Designing an antibody Fv against a RelE/ParE family toxin

The target was a type II toxin-antitoxin system RelE/ParE family toxin, or possibly one domain of it: MQQRDWLPISILFSDEFRKCLKHLVKKNSKIKADVQPIIDELQTGHFTGDRIPDVGHQVYKVRIKNSSSEKGKRSGYRLIYYVKDFQTVILLTLYSKSDQPDISTAQIKQIIRENEG

The starting Fv, numbered sequentially along each chain, was: VH: QVQLVQSGAEVKKPGSSVKVSCKASGGTSDNYIDSWVRQAPGQGLEWMGGIFSLIDRTNYAQKFQGRVTITADESTSTAYMELSSLRSEDTAVYYCARADYGRNEDYTWNGYKLDIWGQGTTVTVSS VL: QSALTQPASVSASPGQSITISCTGTSSDVGGFNYVSWYQQHPGKAPKLLIFDVSKRASGVSHRFSGSKSGNTASLTISGLQAEDEADYYCSSSIGRGVLVFGTGTKVTVL

In silico complex, binder last:
Amino acid sequence: MQQRDWLPISILFSDEFRKCLKHLVKKNSKIKADVQPIIDELQTGHFTGDRIPDVGHQVYKVRIKNSSSEKGKRSGYRLIYYVKDFQTVILLTLYSKSDQPDISTAQIKQIIRENEG
Amino acid sequence: QVQLVQSGAEVKKPGSSVKVSCKASGGTSDNYIDSWVRQAPGQGLEWMGGIFSLIDRTNYAQKFQGRVTITADESTSTAYMELSSLRSEDTAVYYCARADYGRNEDYTWNGYKLDIWGQGTTVTVSS
Amino acid sequence: QSALTQPASVSASPGQSITISCTGTSSDVGGFNYVSWYQQHPGKAPKLLIFDVSKRASGVSHRFSGSKSGNTASLTISGLQAEDEADYYCSSSIGRGVLVFGTGTKVTVL
Repeated sequence: MQQRDWLPISILFSDEFRKCLKHLVKKNSKIKADVQPIIDELQTGHFTGDRIPDVGHQVYKVRIKNSSSEKGKRSGYRLIYYVKDFQTVILLTLYSKSDQPDISTAQIKQIIRENEG
Repeated sequence: QVQLVQSGAEVKKPGSSVKVSCKASGGTSDNYIDSWVRQAPGQGLEWMGGIFSLIDRTNYAQKFQGRVTITADESTSTAYMELSSLRSEDTAVYYCARADYGRNEDYTWNGYKLDIWGQGTTVTVSS
Repeated sequence: QSALTQPASVSASPGQSITISCTGTSSDVGGFNYVSWYQQHPGKAPKLLIFDVSKRASGVSHRFSGSKSGNTASLTISGLQAEDEADYYCSSSIGRGVLVFGTGTKVTVL
């Protein structure tokens, strides 16, 4: 009986996440490097950040430091991700705290629907 | 259809560095990984490394770790491979190749299918 | 990481079938379903034939098929034709975003 070992956790990038990342890169290209530690952590199954309740899904918000602001004048970024199942994580959106103070459950639900639909 | 066009042939001395470019045209996807593969005269293919340019994530073959640097510039749709401390054994044709995944397709980070290839760049290392 | 093992050469007459083996370990060919096959004519860049063990790339003849058993993947070329004379390479993921090529097989059409 041949069984495959478990695959590493898959990280999917939603259309909204890609769009947000591309816009933020225009302002600060270091954001690409700043998201990588979170992706590494998620791939090992360590679901860091704060759980967002009342979305109907396992969704987290995690802070990403803005390493391009050595002078401490900028808020970091927030990354929202969705643990779809035991092998799949979907990055839903990314925003600068200075541009957007928080994200609503309605917005998160909409992003999930668009990614699945 | 995506096309990859590489920079021209180079002749280098031992101990120097070479930087090869790979410009993409015709694609609209941002879900791709660009790899660099070399082939010495009369020899087989050898994967050197790759980059997921959406987030600038790189992976390198252990043999080249410390000597190769792969980067990408999305504003010009160009990937780069720089190989340092050149020696005669580095004489080869260097290819860029793209694994292009459809929008919203699951990529596994492990499932490279190199379906688009550049024309190759000959690098000759001689004294 | 060692290259995957392929026979150095295989030859057959037009119309015959050949099979090229690609042997790795449980950490690559045996551990993942991400085996690809490439065809390379002299002086040209490689061309993808098969990916994910058995899926044909767009536009590739149904004469090419791929399979895997244990730590060995296989490419079969049926109905061998003159233009199939080329070098053939397998590749496999070895995890963590890294892949490895096989040693290559020269196919000669007699």

All structures and binding outcomes here were predicted by computation, not measured.

The first step was H:L54Y in CDR-H2 (H: and L: mark the binder's heavy and light chains, and unprefixed residues are the target's). H:Leu54 had packed against Phe13, Arg18 and Leu21. Carrying this swap, the binder was predicted to interact far more weakly than the starting design, which remained the working design. No reliable pose emerged. A tyrosine ring was probably too bulky for the space that leucine filled.

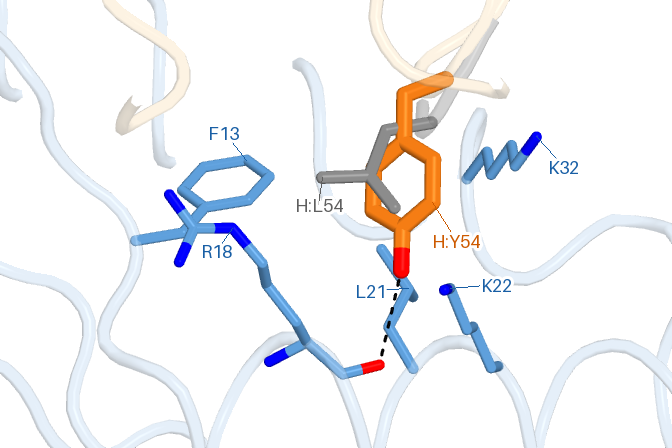
H:L54Y near Phe13, Arg18 and Leu21, with the old side chain gray, the new one orange and target residues blue. Only one of the repeated predictions is pictured each time, with dashes for its possible hydrogen bonds; the text counts only contacts that most of the models share.

Step 2 combined H:I55F, H:R57K and H:R103K. H:Ile55 had rested on Phe13 and Val35, with a backbone hydrogen bond to Gln36. H:Arg57 had packed on Gln36 and formed a salt bridge with Asp40, while H:Arg103 paired with Asp15. The prediction for the trio was strongly unfavorable, and the complex could not be modelled with confidence. Both lysines kept the positive charge, so crowding by phenylalanine or the loss of arginine's hydrogen-bonding geometry may have been responsible.

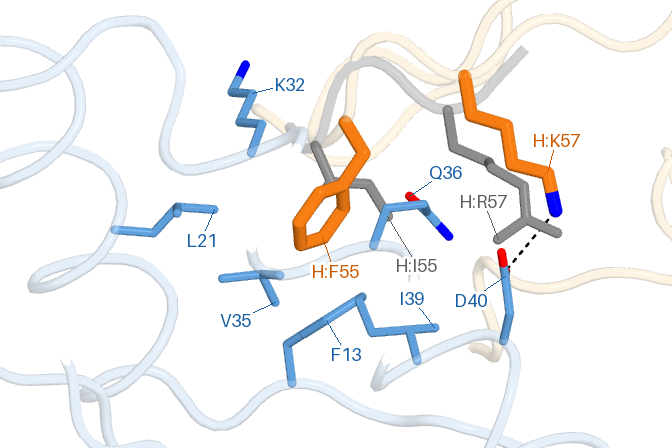
H:I55F and H:R57K with Phe13, Val35, Gln36 and Asp40.

Step 3 made H:F52H, H:R103Q and H:N104P. H:Phe52 had lain against Phe13, H:Arg103 had bridged to Asp15, and H:Asn104 had only grazed Phe13 and Asn115. This variant showed a large loss in predicted affinity and had no dependable pose. A more polar ring, a missing charge and a proline constraining CDR-H3 were all plausible causes.

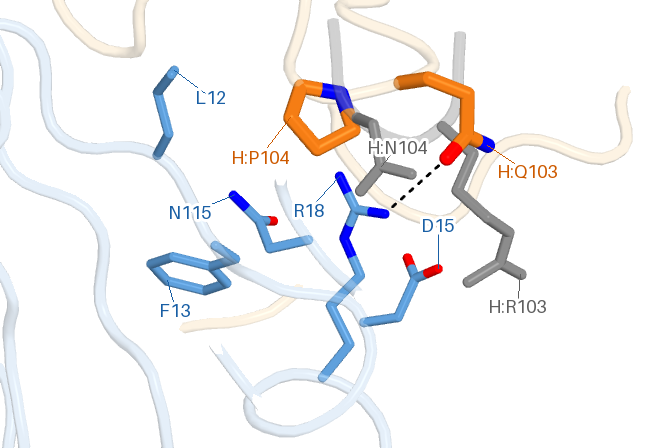
H:N104P and H:R103Q near Phe13, Asp15, Arg18 and Asn115.

Step 4 tried H:R57S alone, at the arginine that met Gln36 and Asp40 on a target helix. The modelled interaction was much weaker than that of the working design, and the binder's placement became uncertain. Serine is short and neutral, so the result suggested that reaching Asp40 with a long, positive side chain mattered.

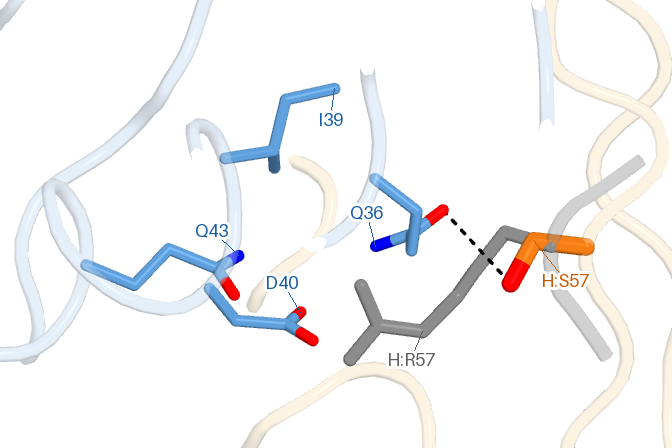
H:R57S facing Gln36, Ile39, Asp40 and Gln43.

Step 5 brought together H:D56N, H:R57L and L:G31W. H:Asp56 had formed a salt bridge with Lys32, H:Arg57 another with Asp40, and L:Gly31 had no steady contact. The set was predicted to be highly unfavorable and gave no trustworthy pose. Removing two neighboring charge pairs was a likely cause, although the tryptophan's effect could not be separated out.

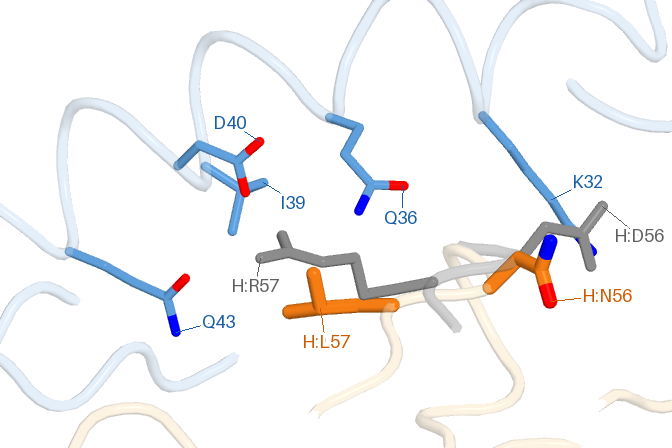
H:R57L and H:D56N beside Lys32, Gln36 and Asp40.

Step 6 was H:D56R. Besides pairing with Lys32, the aspartate had hydrogen-bonded to Gln36 through its backbone. Predicted affinity fell sharply, and no binding geometry could be assigned with confidence. Reversing the charge presumably turned attraction to Lys32 into repulsion.

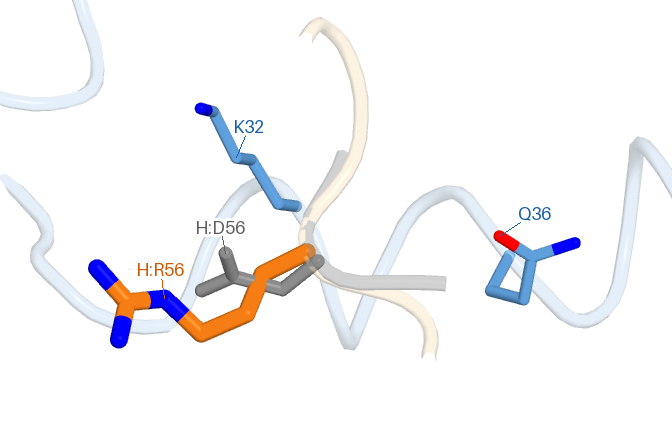
H:D56R with Lys32 and Gln36.

Step 7 made L:G97D in CDR-L3, where the glycine had no lasting contact with the target. With this swap the binder formed a stronger predicted interaction, and the variant became the working design. The aspartate made no steady contact either, but its neighbor L:Arg96 now packed against Gln43 and hydrogen-bonded to it. The benefit was probably indirect: replacing a flexible glycine may have steadied the loop and positioned the arginine.

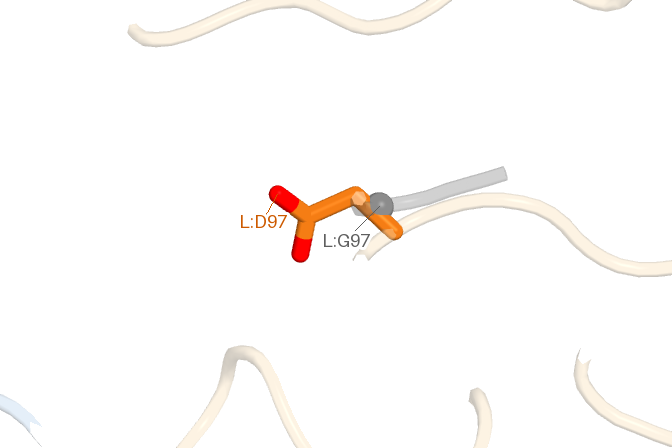
L:G97D, with no target residue close enough to be drawn.

Step 8 combined H:W109S, L:F32L and L:R96G. H:Trp109 had covered Leu7 through Ser10 and hydrogen-bonded to the backbone of Ile9. L:Phe32 had packed on Trp6, and L:Arg96 had held Gln43. The computed effect was severely unfavorable, leaving no credible pose. Shrinking all three side chains probably removed too much contact surface, though the loss could not be pinned on any one.

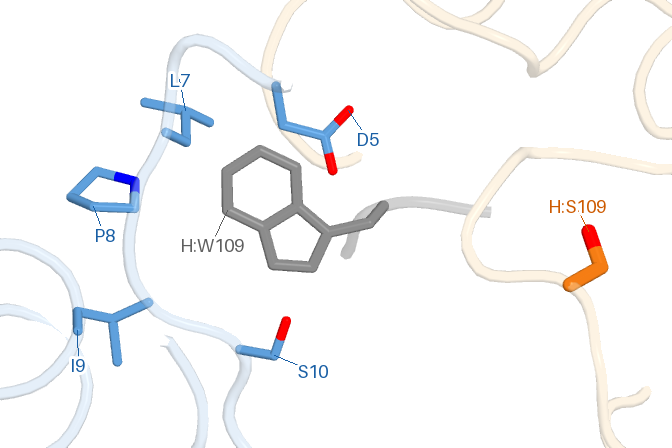
H:W109S near Leu7, Pro8, Ile9 and Ser10, with the variant laid onto the earlier design's pose.

Step 9 tested L:G31Y in CDR-L1, at a glycine with no stable target contact. The variant showed essentially no change in predicted affinity, so the working design stayed as it was. The tyrosine only brushed Trp6, and L:Arg96 lost its hydrogen bond to Gln43. In this pose the ring apparently found little to pack against.

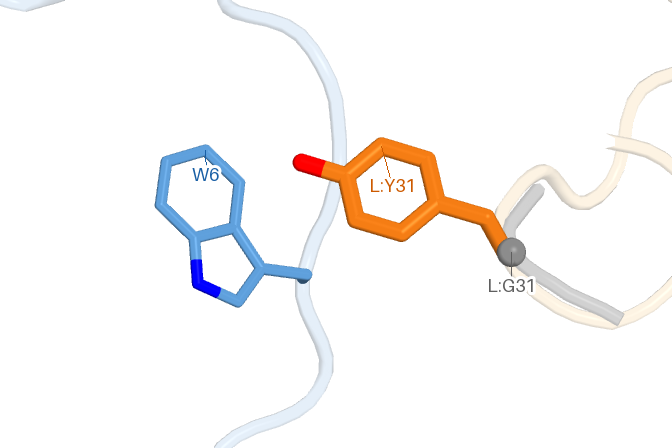
L:G31Y near Trp6, with the old binder laid onto the new pose.

Step 10 rewrote part of CDR-H3 with H:D106S, H:Y107V and H:T108N. H:Asp106 had been hydrogen-bonded to Ser10, H:Tyr107 had packed on Phe13, and H:Thr108 had scarcely reached Gln43. The modelled interaction was stronger than that of the working design, and all three swaps were carried forward.

The pose shifted. H:Ser106 and H:Asn108 packed on Leu12, and the serine hydrogen-bonded to Asn115. H:Val107 rested against Arg18 and made a backbone-to-backbone hydrogen bond with Phe13. In CDR-H2, H:Leu54 traded Phe13 for Lys22, H:Ile55 reached Leu21 and H:Arg57 reached Ile39. The H:Asp30 salt bridge to Arg18 and the H:Ser53 backbone bond to Lys32 were lost. Smaller side chains at H:106 and H:107 may have let the loop settle along the target's strand, but no swap could be credited individually.

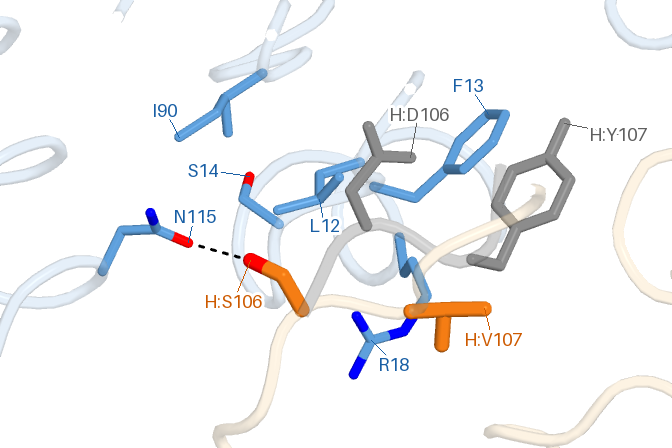
H:D106S and H:Y107V with Leu12, Phe13, Arg18 and Asn115, the old binder laid onto the new pose.

Step 11 was H:R103D, at an arginine that by now lay only loosely against Asp15 and Arg18. The swap was predicted to be unfavorable and was dropped. The aspartate barely met Asp15, while H:Asn31 gained packing on Arg18. Such slight contacts explained little, although two negative charges close together may have repelled each other.

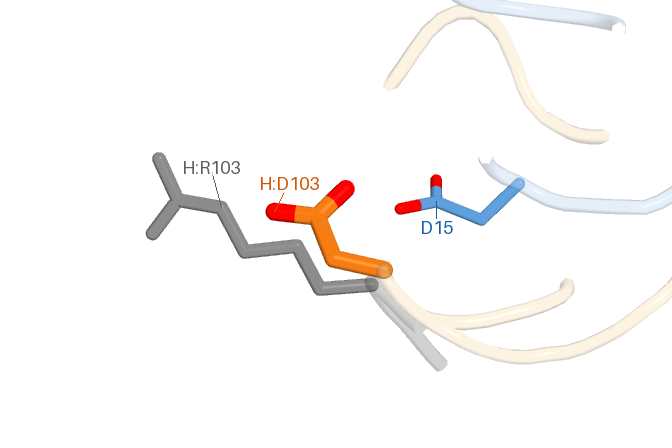
H:R103D near Asp15.

Step 12 made H:N31R in CDR-H1, replacing an asparagine hydrogen-bonded to Arg18. Computed affinity was about unchanged, and the swap was not kept. The new arginine formed a salt bridge with Asp15 but also packed against the like-charged Arg18. H:Asp30 regained its bridge to Arg18, while H:Glu105 lost a backbone hydrogen bond to it. The gains and costs seemed to cancel.

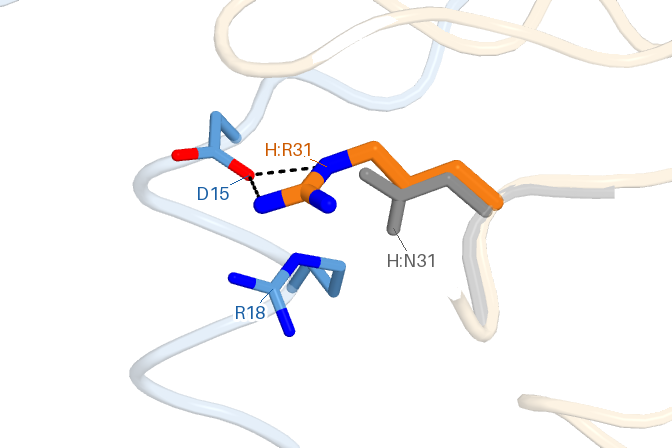
H:N31R with Asp15 and Arg18.

Step 13 joined H:L54D, H:S106V and H:N110Y. H:Leu54 had packed on Arg18, Leu21 and Lys22, and H:Ser106 had contacted Leu12 and Asn115. H:Asn110 had lain on Ser10, hydrogen-bonded to the backbone of Ile11. Carrying these swaps, the binder was expected to bind far more weakly than the working design, and its pose was unresolved. Aspartate could not supply leucine's nonpolar packing, even among basic neighbors, and the other swaps may have broken hydrogen bonds.

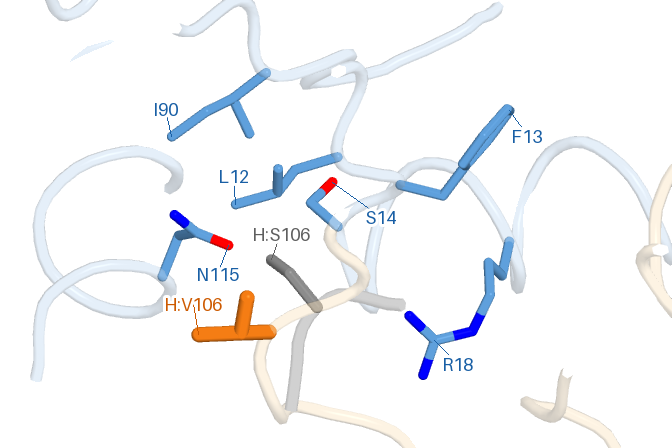
H:S106V near Leu12, Phe13 and Asn115, with the variant laid onto the earlier design's pose.

Step 14 tried H:F52L, H:R57F and H:S106R. H:Phe52 had still packed on Phe13, and H:Ser106 on Leu12. H:Arg57 had bridged to Asp40, rested on Ile39 and hydrogen-bonded to Gln36 and Gln43. The combination was strongly unfavorable in the prediction, with no convincing pose. Losing that arginine's polar network was a likely contributor, as step 4 had suggested, though the other swaps may have added to the damage.

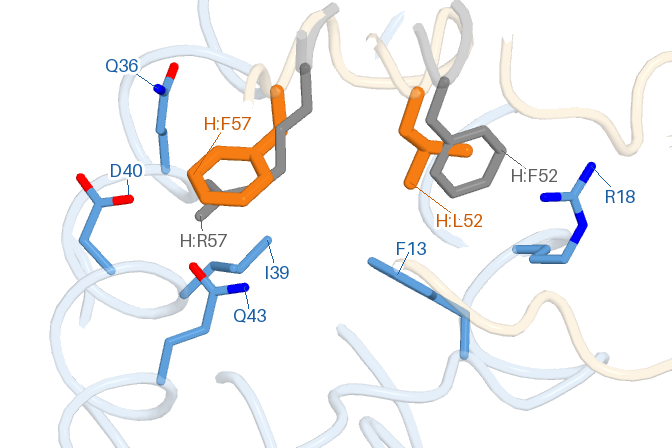
H:R57F and H:F52L with Phe13, Gln36, Ile39, Asp40 and Gln43.

Step 15 made H:D30G, H:N110H and L:F32V. H:Asp30 had paired with Lys22, H:Asn110 had engaged Ser10 and the Ile11 backbone, and L:Phe32 had packed on Pro8. The variant suffered a large loss in predicted affinity. The pose moved, leaving the glycine just touching Arg18, the histidine just touching Pro8 and the valine without steady contact. H:Ile55 left Leu21 and H:Arg57 left Ile39. Some earlier contacts returned, including the bridge from H:Arg103 to Asp15, but they apparently could not compensate.

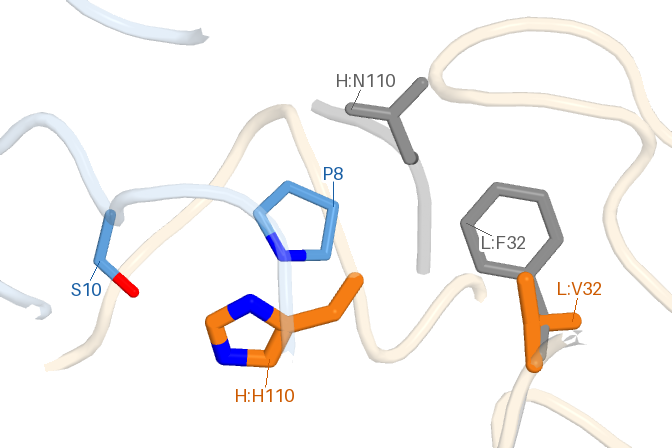
H:N110H and L:F32V near Pro8 and Ser10, with the old binder laid onto the new pose.

Step 16 returned to L:G31Y, where the glycine now had a backbone hydrogen bond to Gln87. The predicted interaction was stronger than that of the working design, and the swap was kept. The tyrosine preserved that bond, packed on Pro8 and Gln87, and hydrogen-bonded to the Pro8 backbone. L:Phe32 gained packing on Ser10 and Gln87, while H:Trp109 lost a contact with Phe13. The same swap had been neutral in step 9, so the shift in step 10 had probably brought these partners within reach.

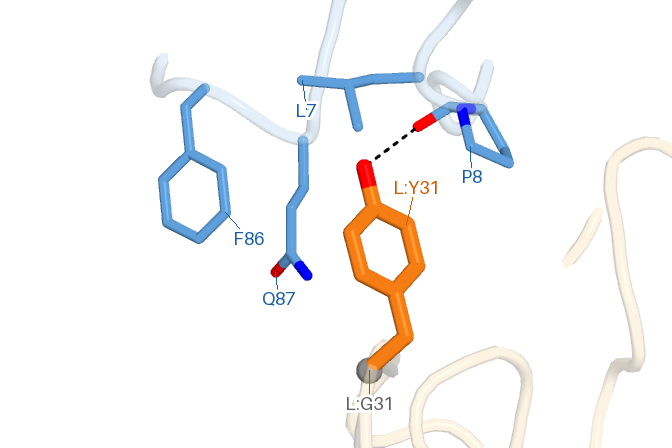
L:G31Y with Pro8 and Gln87.

This was the best design overall. It carried H:D106S, H:Y107V, H:T108N, L:G31Y and L:G97D, had a confidently modelled interface, and was predicted to bind far better than the start.

Its sequence was: VH: QVQLVQSGAEVKKPGSSVKVSCKASGGTSDNYIDSWVRQAPGQGLEWMGGIFSLIDRTNYAQKFQGRVTITADESTSTAYMELSSLRSEDTAVYYCARADYGRNESVNWNGYKLDIWGQGTTVTVSS VL: QSALTQPASVSASPGQSITISCTGTSSDVGYFNYVSWYQQHPGKAPKLLIFDVSKRASGVSHRFSGSKSGNTASLTISGLQAEDEADYYCSSSIGRDVLVFGTGTKVTVL

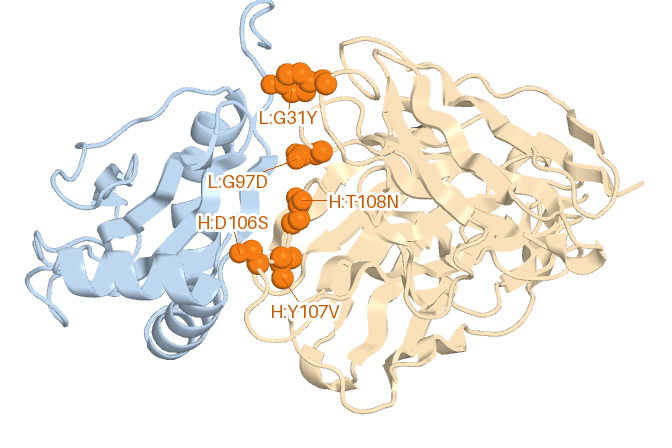
The whole final complex, with the target pale blue, the binder pale orange and side chains that differ from the start as orange spheres.

Along the target's helices, the predictions favored a medium-sized nonpolar residue at H:54 against Arg18, Leu21 and Lys22, a negative charge at H:56 for Lys32, and arginine at H:57 for Asp40 and the nearby glutamines. Single swaps supported each of these. H:Phe52 and H:Ile55 on Phe13, and H:Asp30 opposite Lys22, also appeared worth keeping, although they were changed only in groups.

Along the strand from Ser10 to Phe13, the predictions favored compact serine, valine and asparagine at H:106 to H:108, taken as a set, with H:Val107, H:Trp109 and H:Asn110 hydrogen-bonding to the target's backbone. On the light chain they favored aromatic rings at L:31 and L:32 against Pro8 and Gln87, given the shifted pose, and L:Arg96 beside L:Asp97, both of which reached Gln43 in the final model. They argued against a bulky ring at H:54, a positive charge at H:56, a short neutral residue at H:57 and an acid at H:103 near Asp15.